Engineer: The target is a thioredoxin family protein from Rhodobacterales: MIKLLAFLFAVAVPTTASADLYLLMAEEDGCIWCERWNDEIAHIYPKTAEGRVAPLQRYDLHGETPDVVFERRVHFTPTFILVDDGRELGRIEGYPGEDFFWGLLSLMFDRANVSLDQKG

The starting design is a 72-residue minibinder: NDDEDGPLGETRRERDERAKKAPKKYLERWIAQLRAYSNSGKEDIEEAVEDVTRQFVAYMNSKGFDGEAILQ

Backbone model:
């Protein structure tokens, strides 16, 4: 009498990384803290879980502003903005050094409900 | 990546522990960085300082500290 069949399903739908999600960096010529971020973080970022789900894009603060709905104007460089579907989910203004940056980045992703890659 | 691929052999936990060692110093340097930017108006600078301070408090609270107490 136990028919079971089963099933199923549960699919665990993995939440795939959104192709519209990225980290936007405002930069400018002569920005010492942008140079420091570039030296300390830029080469690592694409190899991290954050960099894989939110690839870096850059723009010059004094050039063409990207098509993004910002929560407020960007006044400083560097400024890092988490963008999804062209809308700002959060930002880090300035660069507080590599020790704090990763923690702030993780907190920003967490508050925006962005899933990072996980080992299966 | 995560625990095994940090540059210089560090994990994210090790970096996080180092940042928590002198958290007020990091905030003070962060604020000083914003205030050194003379191309922005004072109102814009103070708005960014408030936002950075809120982020600092939220971060420290997420790590089990009293972020407000650290500001004092």
């Amino acid at each position: 009498m136990i028919k079971l069949l089963a099933f199923l399903f549960a699919v665990a739908v993995p939440t795939t990384a959104s192709a519209d999600l990225y980290l936007l960096m405002a930069e400018e010529d002569g920005c010492i803290w942008c140079e420091r971020w570039n030296d300390e973080i830029a080469h690592i970022y694409p190899k991290t879980a954050e960099g894989r789900v939110a690839p870096l894009q850059r723009y010059d603060l004094h050039g063409e502003t990207p098509d993004v709905v910002f929560e407020r104007r960007v006044h400083f460089t560097p400024t890092f903005i988490l963008v999804d579907d062209g809308r700002e989910l959060g930002r880090i203004e300035g660069y507080p050094g590599e020790d704090f940056f990763w923690g702030l980045l993780s907190l920003m992703f967490d508050r925006a409900n962005v899933s990072l890659d996980q080992k299966g | 990546n995560d625990d095994e691929d940090g540059p210089l052999g560090e994990t994210r936990r090790e970096r996080d522990e180092r940042a928590k060692k002198a958290p007020k110093k990091y905030l003070e340097r962060w604020i000083a960085q914003l205030r050194a930017y003379s191309n922005s108006g004072k109102e814009d600078i103070e708005e960014a300082v408030e936002d950075v301070t809120r982020q600092f408090v939220a971060y420290m609270n997420s790590k089990g500290f009293d972020g407000e107490a650290i500001l004092q």

Where do they meet?

Analyst: Two binder helices and their connecting loop cover a site that includes the target's loop residue Phe76, its Arg91 to Pro96 stretch, and a helix bearing Phe100 and Leu104. All the structures and outcomes here are computed predictions about that interface, not measurements.

Engineer: Tyr26, in the binder's first helix, lies against target Asp99 and Phe100 and hydrogen-bonds to the aspartate. Is Y26A worth synthesizing for tighter binding?

Analyst: Likely yes; predicted binding improves. Ala26 still touches Phe100, although the binder gives up contacts, including salt bridges to target Glu50 and Asp99. Those losses don't explain a gain, but less bulk may let the helix settle better. This mutant becomes the template, the best design so far and the basis for further mutations.

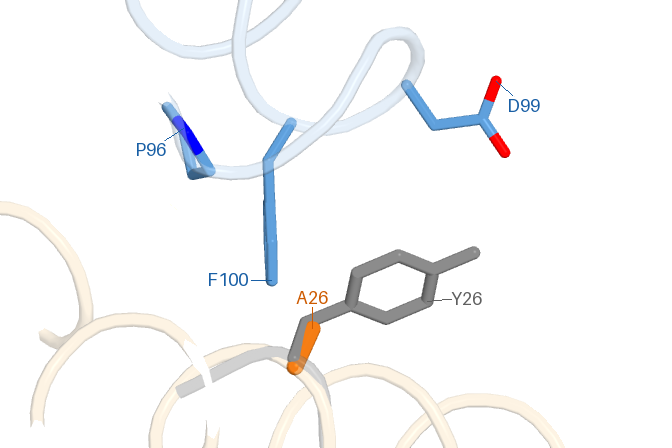
Y26A is shown with the old side chain gray, the new one orange, and target Pro96, Asp99 and Phe100 blue. The close-ups each come from a single predicted structure, whose polar contacts are dashed; the description keeps to bonds found in a majority of the models.

Engineer: Binder loop residue Pro7 has no stable contact, while Leu34 in the first helix rests on target Phe76. Should P7E with L34P leave binding intact, or change it?

Analyst: Change it, with a far worse prediction. The binder cannot be placed reliably. Proline probably disrupts the helix, though its effect isn't separated from that of P7E.

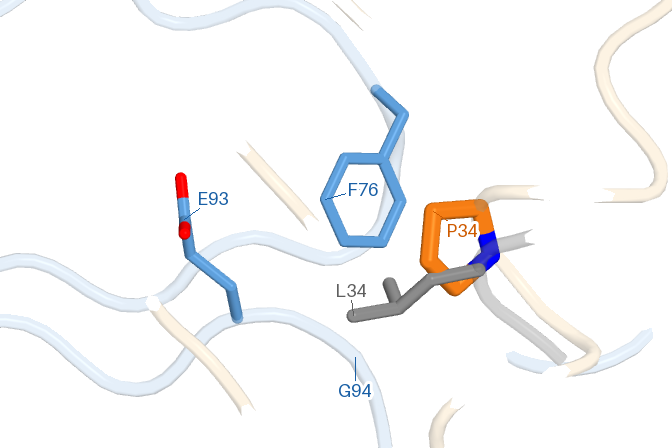
L34P is shown with target Phe76, Glu93 and Gly94.

Engineer: In the second helix, Asp51 forms a salt bridge with target Arg72 but sits near negatively charged Glu93. Binder Tyr59 covers target Phe100, Gly103 and Leu104. Which binds more tightly, D51E with Y59L or the template?

Analyst: The mutant is predicted to, and becomes the template. Leu59 keeps the same partners, while Glu51 only grazes Arg72. Reduced charge repulsion or a better hydrophobic fit could be responsible.

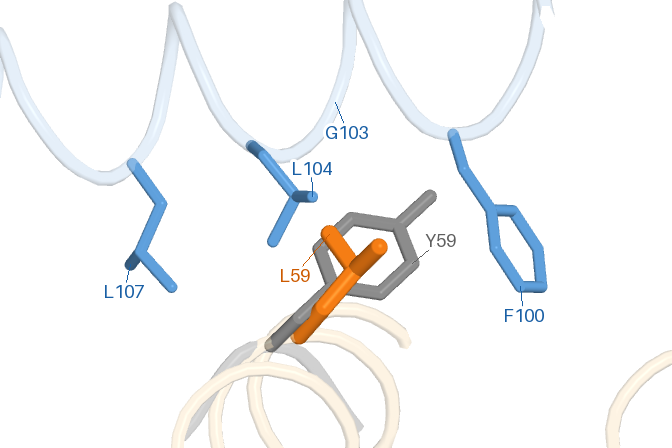
Y59L is shown with target Phe100, Gly103, Leu104 and Leu107.

Engineer: Is L34T, replacing the leucine against target Phe76, worth making?

Analyst: No, it is expected to bind far worse, and no dependable binding arrangement emerges. Threonine is shorter, polar and branched near the backbone, so it probably suits neither the aromatic ring nor the helix.

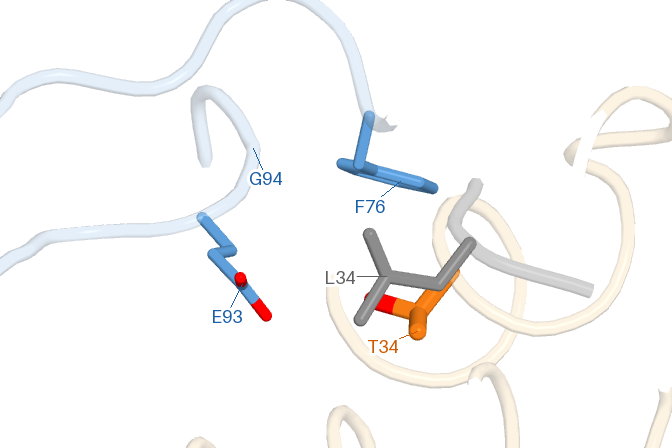
L34T is shown beside target Phe76, Glu93 and Gly94.

Engineer: Ala26 and the second helix's Phe56 both touch target Phe100. Would A26L with F56H alter binding?

Analyst: Yes, the prediction worsens. Both replacements still reach Phe100. Leucine may crowd it, or the more polar histidine may be a poorer partner for its ring.

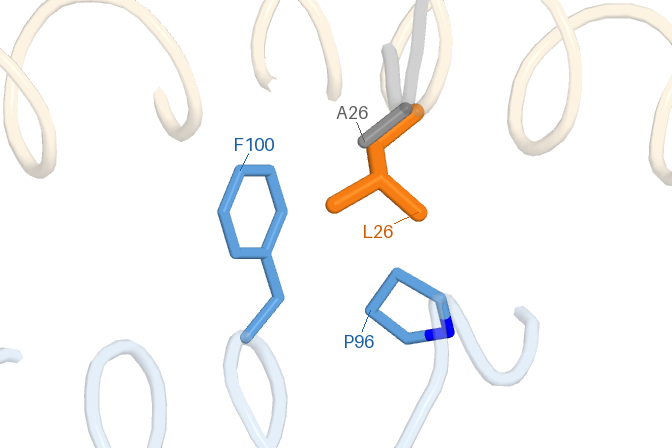
A26L is shown with target Pro96 and Phe100.

Engineer: Pro23, in the first helix, only brushes target Phe100. How does P23A compare with the template?

Analyst: It binds more tightly in the model and is carried forward. Ala23 and binder Trp30 now both sit against Phe100, while binder Tyr37 trades packing on target Glu28 and His75 for a hydrogen bond to Thr77. Removing proline plausibly makes the helix more regular.

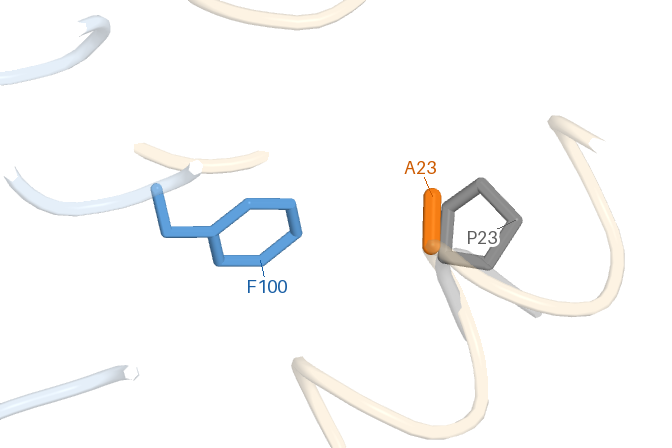
P23A is shown with target Phe100.

Engineer: Tyr37, in the connecting loop, hydrogen-bonds to target Glu28 and Thr77 and touches Phe76. Binder Leu59 covers target Phe100, Gly103 and Leu104. Is Y37S with L59Y worth synthesizing?

Analyst: Probably not; computed binding looks unchanged, so the template stays. Ser37 keeps the Phe76 contact without those hydrogen bonds, and Tyr59 has leucine's partners. The mutations could be neutral or could offset each other.

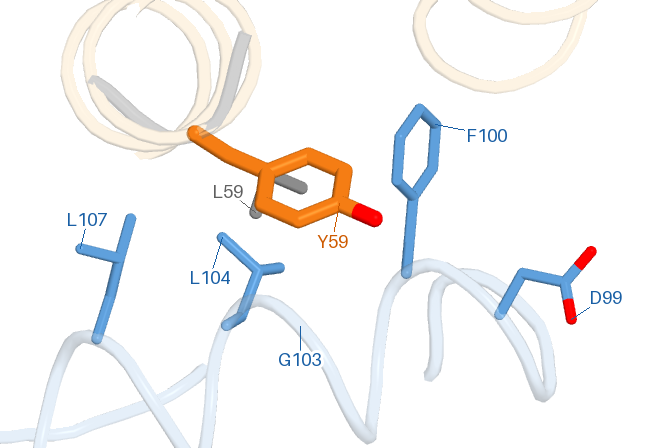
L59Y is shown with target Phe100, Gly103 and Leu104.

Engineer: Ala23 rests on target Phe100. Should A23Y leave binding intact, or change it?

Analyst: Leave it intact, by prediction. Tyr23 also meets Phe100, and binder Leu59 reaches target Leu107. There seems to be room for a ring but no benefit, so alanine stays.

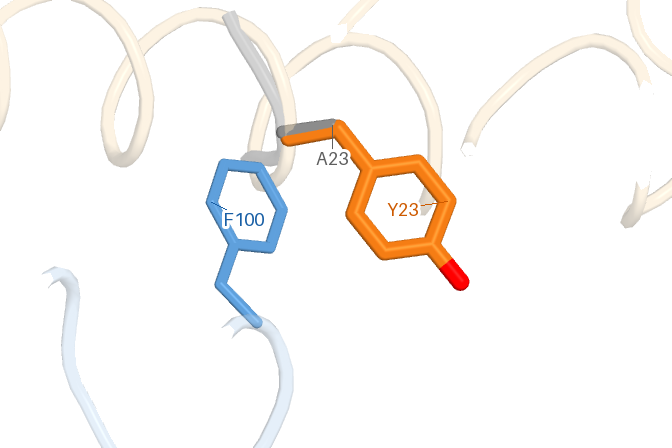
A23Y is shown beside target Phe100.

Engineer: Trp30, in the first helix, hydrogen-bonds to the backbone of target Glu93 and contacts Pro96, Phe100 and Leu104. Which binds more tightly, W30M or the template?

Analyst: Neither; the predictions are equivalent, and tryptophan stays. Met30 lacks the hydrogen bond but lies against target Gly94, Pro96 and Leu104. Binder Arg29 gains contact with target Trp33 and a bond to the Pro96 backbone, which may compensate.

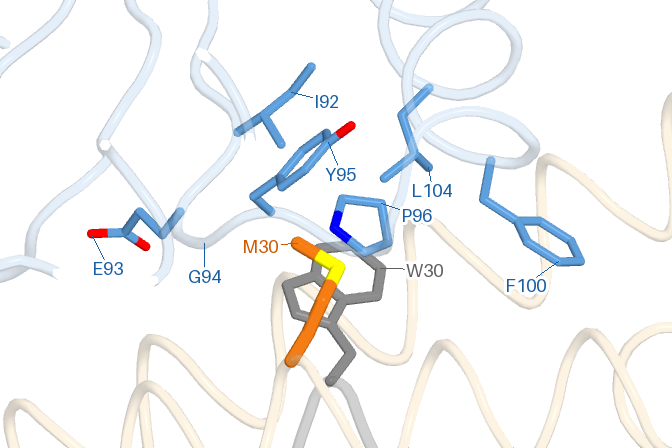
W30M is shown with target Glu93, Gly94, Pro96, Phe100 and Leu104.

Engineer: Binder Gln33, on the same helix, sits against target Trp33 and Gly94 and hydrogen-bonds to the Tyr95 backbone. Is Q33L worth making?

Analyst: No, predicted binding is far worse. Of those partners, Leu33 retains only the tryptophan. Its side chain cannot hydrogen-bond, which suggests that glutamine's amide anchors the helix to the target's backbone.

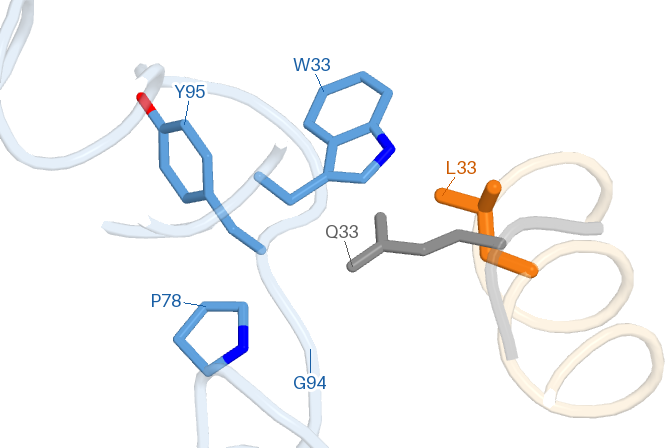
Q33L is shown with target Trp33, Pro78, Gly94 and Tyr95.

Engineer: Leu27 in the first helix grazes target Phe100, and Ala48 in the second touches target Phe76. Would L27F with A48V change binding?

Analyst: It is expected to stay about the same, and neither mutation is kept. Phe27 remains peripheral. Val48 adds target Glu93, but binder Ser40 loses its hold on target His75 and Phe76, perhaps an even trade.

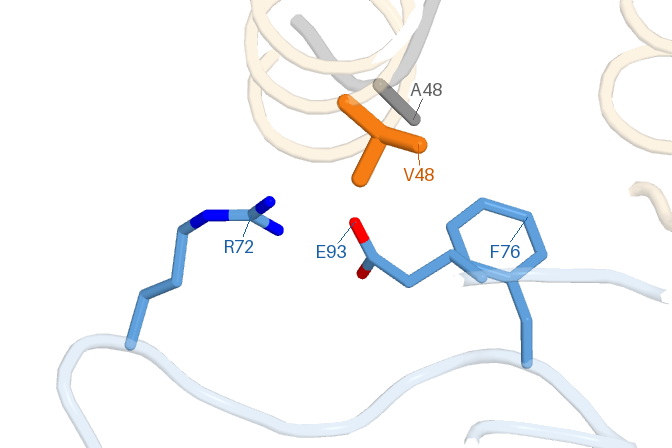
A48V is shown with target Arg72, Phe76 and Glu93.

Engineer: Tyr37 still engages target Glu28, Phe76 and Thr77, while its loop neighbour Ser38 has no lasting contact. Which is tighter, Y37S with S38P or the template?

Analyst: The mutant, according to the prediction, and it becomes the template. Ser37 keeps only Phe76, Pro38 makes no consistent contact, and binder Ser40 loses its bond to the target's His75 backbone. The contacts don't explain the gain. Proline may stiffen the loop in a useful shape, but it is never tested alone.

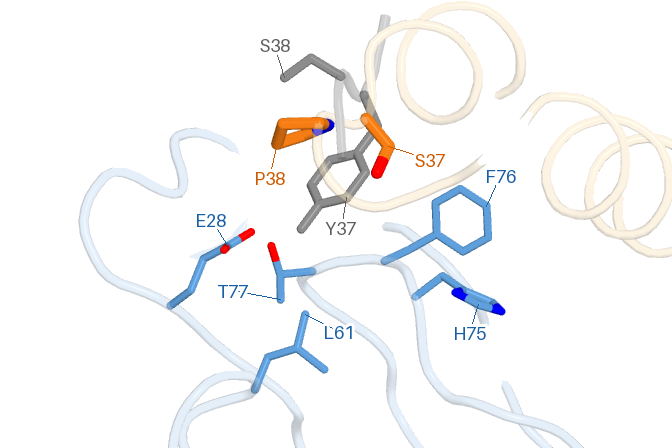
Y37S and S38P are shown with target Glu28, His75, Phe76 and Thr77.

Engineer: Trp30 bonds to target Glu93 and touches Pro96, Phe100 and Leu104. Binder Leu34 now meets both target Phe76 and Glu93. Is W30V with L34W worth synthesizing?

Analyst: No, it is predicted to bind worse. Val30 reaches only target Gly94 and Pro96. Trp34 keeps leucine's partners, but binder Gln33 loses Gly94 and binder Ser37 loses Phe76. Valine may be too small, or tryptophan may displace its neighbours.

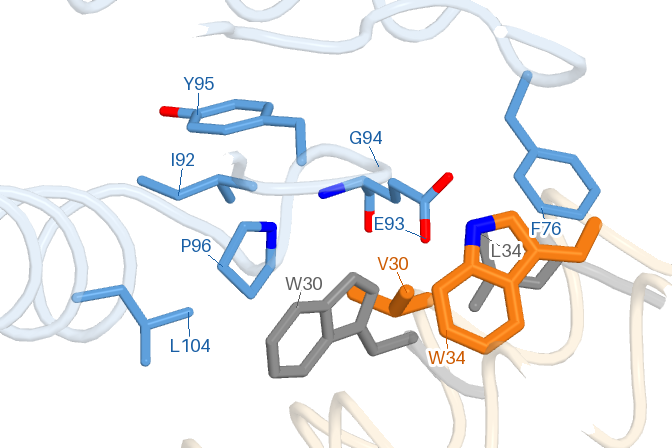
W30V and L34W are shown with target Phe76, Glu93, Gly94 and Pro96.

Engineer: Gln33 holds target Trp33, Gly94 and the Tyr95 backbone, whereas binder Glu51 hardly reaches target Arg72. Should Q33K with E51M preserve binding, or change it?

Analyst: Change it; modelled binding is far worse. Met51 gains packing against target Arg72, Arg91 and Glu93, but Lys33 keeps only the tryptophan. The resemblance to Q33L points to the lost glutamine, without clearing E51M.

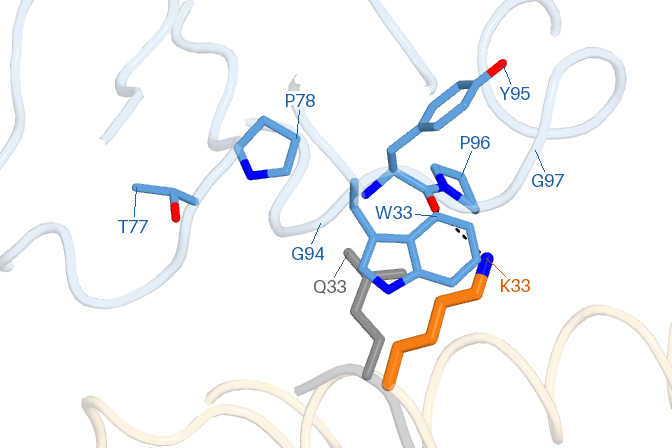
Q33K is shown with target Trp33, Gly94, Tyr95 and Pro96.

Engineer: Leu34 lies against target Phe76 and Glu93. Which binds more tightly, L34V or the template?

Analyst: The template is predicted to. Val34 keeps Phe76 but loses Glu93, and binder Ser40, Ile45 and Ala48 all come off the Phe76 ring. Leucine's reach seems to organize that cluster. The penalty is milder than with similarly shaped threonine, suggesting that hydrophobicity matters too.

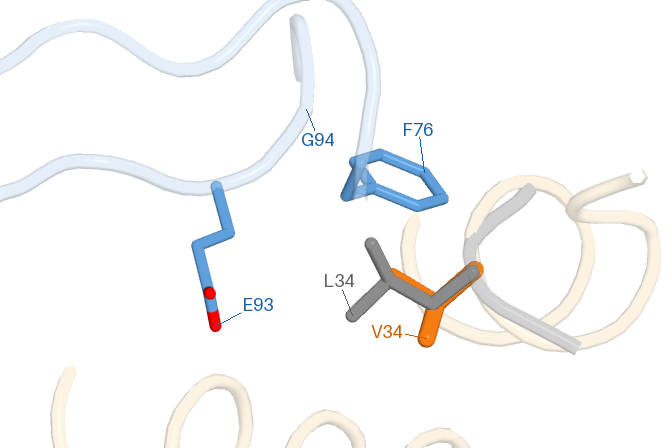
L34V is shown with target Phe76, Glu93 and Gly94.

Engineer: Ala23 contacts target Phe100, and Asn39 in the binder's loop hydrogen-bonds to target Glu28 and touches Leu61. Is A23I with N39H worth making?

Analyst: No, expected binding is weaker. Ile23 only skims Phe100, and binder Trp30 loses that ring. His39 keeps the Glu28 bond but packs against it instead of Leu61. Since position 23 tolerates tyrosine, isoleucine's branching is a likelier problem than its size, though histidine could also be responsible.

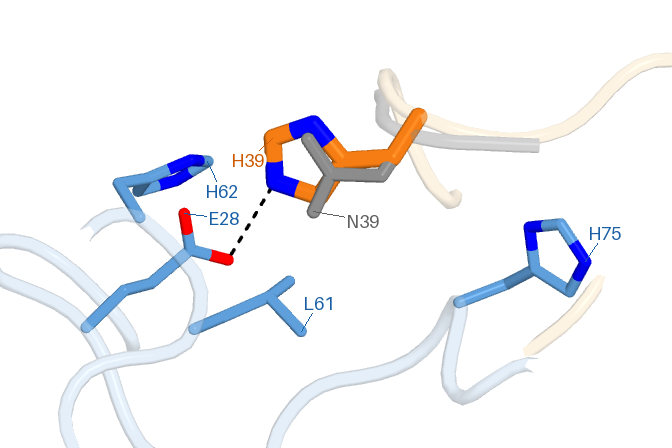
N39H is shown with target Glu28, Leu61, His62 and His75.

Engineer: Trp30 and Gln33 bond to the target backbone at Glu93 and Tyr95, respectively, and pack nearby. Would W30N with Q33T leave binding intact?

Analyst: No, the prediction is far worse. Asn30 preserves the Glu93 bond but loses target Phe100 and Leu104. Thr33 loses its bond and scarcely meets target Trp33. This again fits a need for glutamine, although reduced hydrophobic cover may contribute.

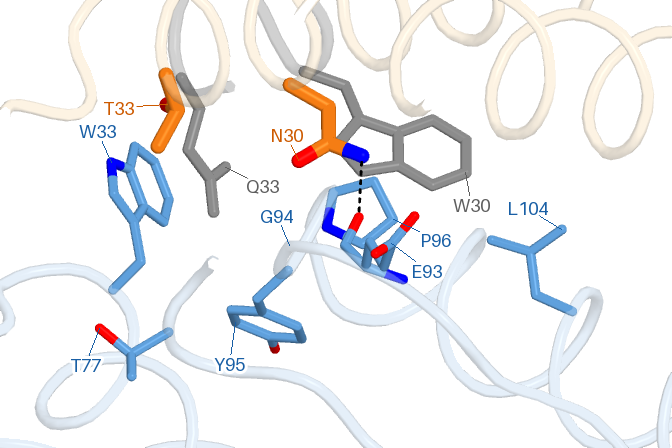
W30N and Q33T are shown with target Trp33, Glu93, Gly94, Tyr95 and Pro96.

Engineer: W30L replaces the same tryptophan, with its contacts to target Glu93, Pro96, Phe100 and Leu104. How does it compare with the template?

Analyst: They look equivalent in predicted binding, so the template stays. Leu30 touches target Gly94 and Pro96, while binder Phe56 picks up Pro96 and Leu104. As with methionine, hydrophobic packing and help from a neighbour seem to make the hydrogen bond dispensable.

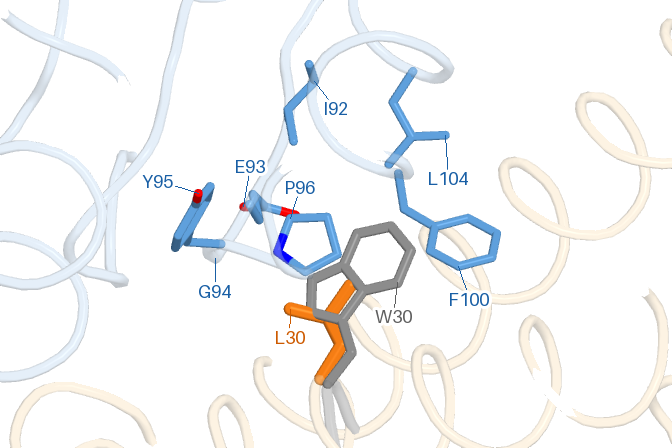
W30L is shown with target Glu93, Gly94, Pro96, Phe100 and Leu104.

Engineer: Ser40 in the binder's loop touches target Phe76, and Leu59 covers target Phe100, Gly103 and Leu104. Is S40M with L59V worth synthesizing?

Analyst: No, computed binding is worse. Met40 adds target His75 and Val59 adds target Leu107, but binder Ile45 and Ala48 lose Phe76, and Gln33 loses target Gly94. Methionine may disturb the cluster around Phe76, or valine may suit the helix poorly.

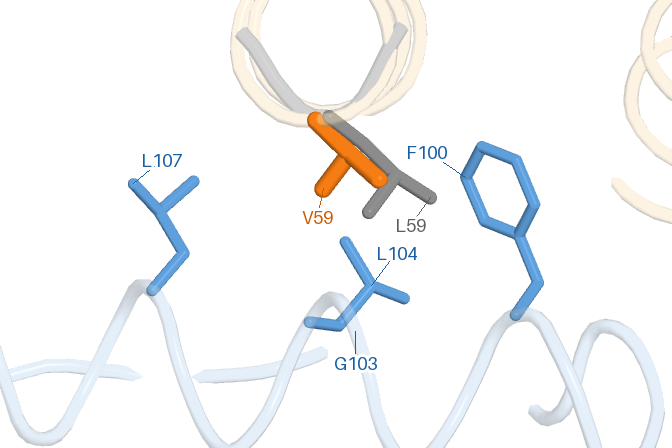
L59V is shown with target Phe100, Gly103, Leu104 and Leu107.

Engineer: Which design is best overall?

Analyst: The template carrying P23A, Y26A, Y37S, S38P, D51E and Y59L. It is predicted to bind far better than the start, with a confidently modelled interface. Its sequence is: NDDEDGPLGETRRERDERAKKAAKKALERWIAQLRASPNSGKEDIEEAVEEVTRQFVALMNSKGFDGEAILQ

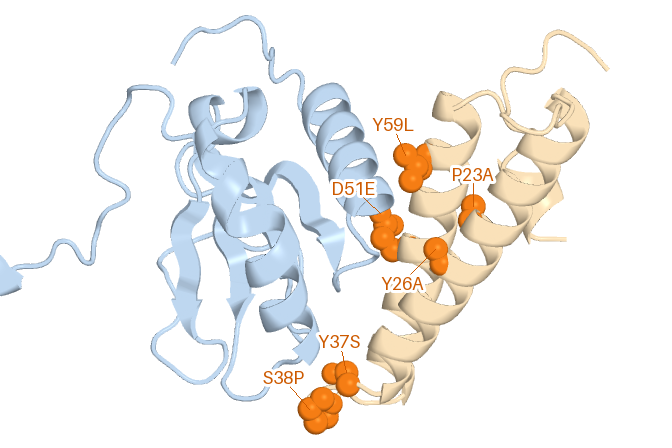
The final complex is shown with the target pale blue, the binder pale orange, and side chains that differ from the start as orange spheres.

Engineer: What does this target want from a binder?

Analyst: The predictions most clearly favor binder Gln33 and Leu34. Glutamine offers an amide to the target's Tyr95 backbone while lying against its Trp33 and Gly94. Leucine provides hydrophobic reach to target Phe76, alongside binder Ser37, Ser40, Ile45 and Ala48.

Around target Phe100 and Leu104, they favor a nonpolar binder face of Ala23, Ala26, Trp30, Phe56 and Leu59. Position 23 also accepts tyrosine, and position 30 accepts methionine or leucine. In the binder's loop, Ser37 and Pro38 are favored as a pair, as are Glu51 and Leu59 in the second helix.

They argue against replacing Gln33, putting a shorter or polar residue at 34, and keeping proline at 23 or tyrosine at 26. They also discourage gaining contacts at the cost of the backbone bond to target Tyr95 or the packing around target Phe76.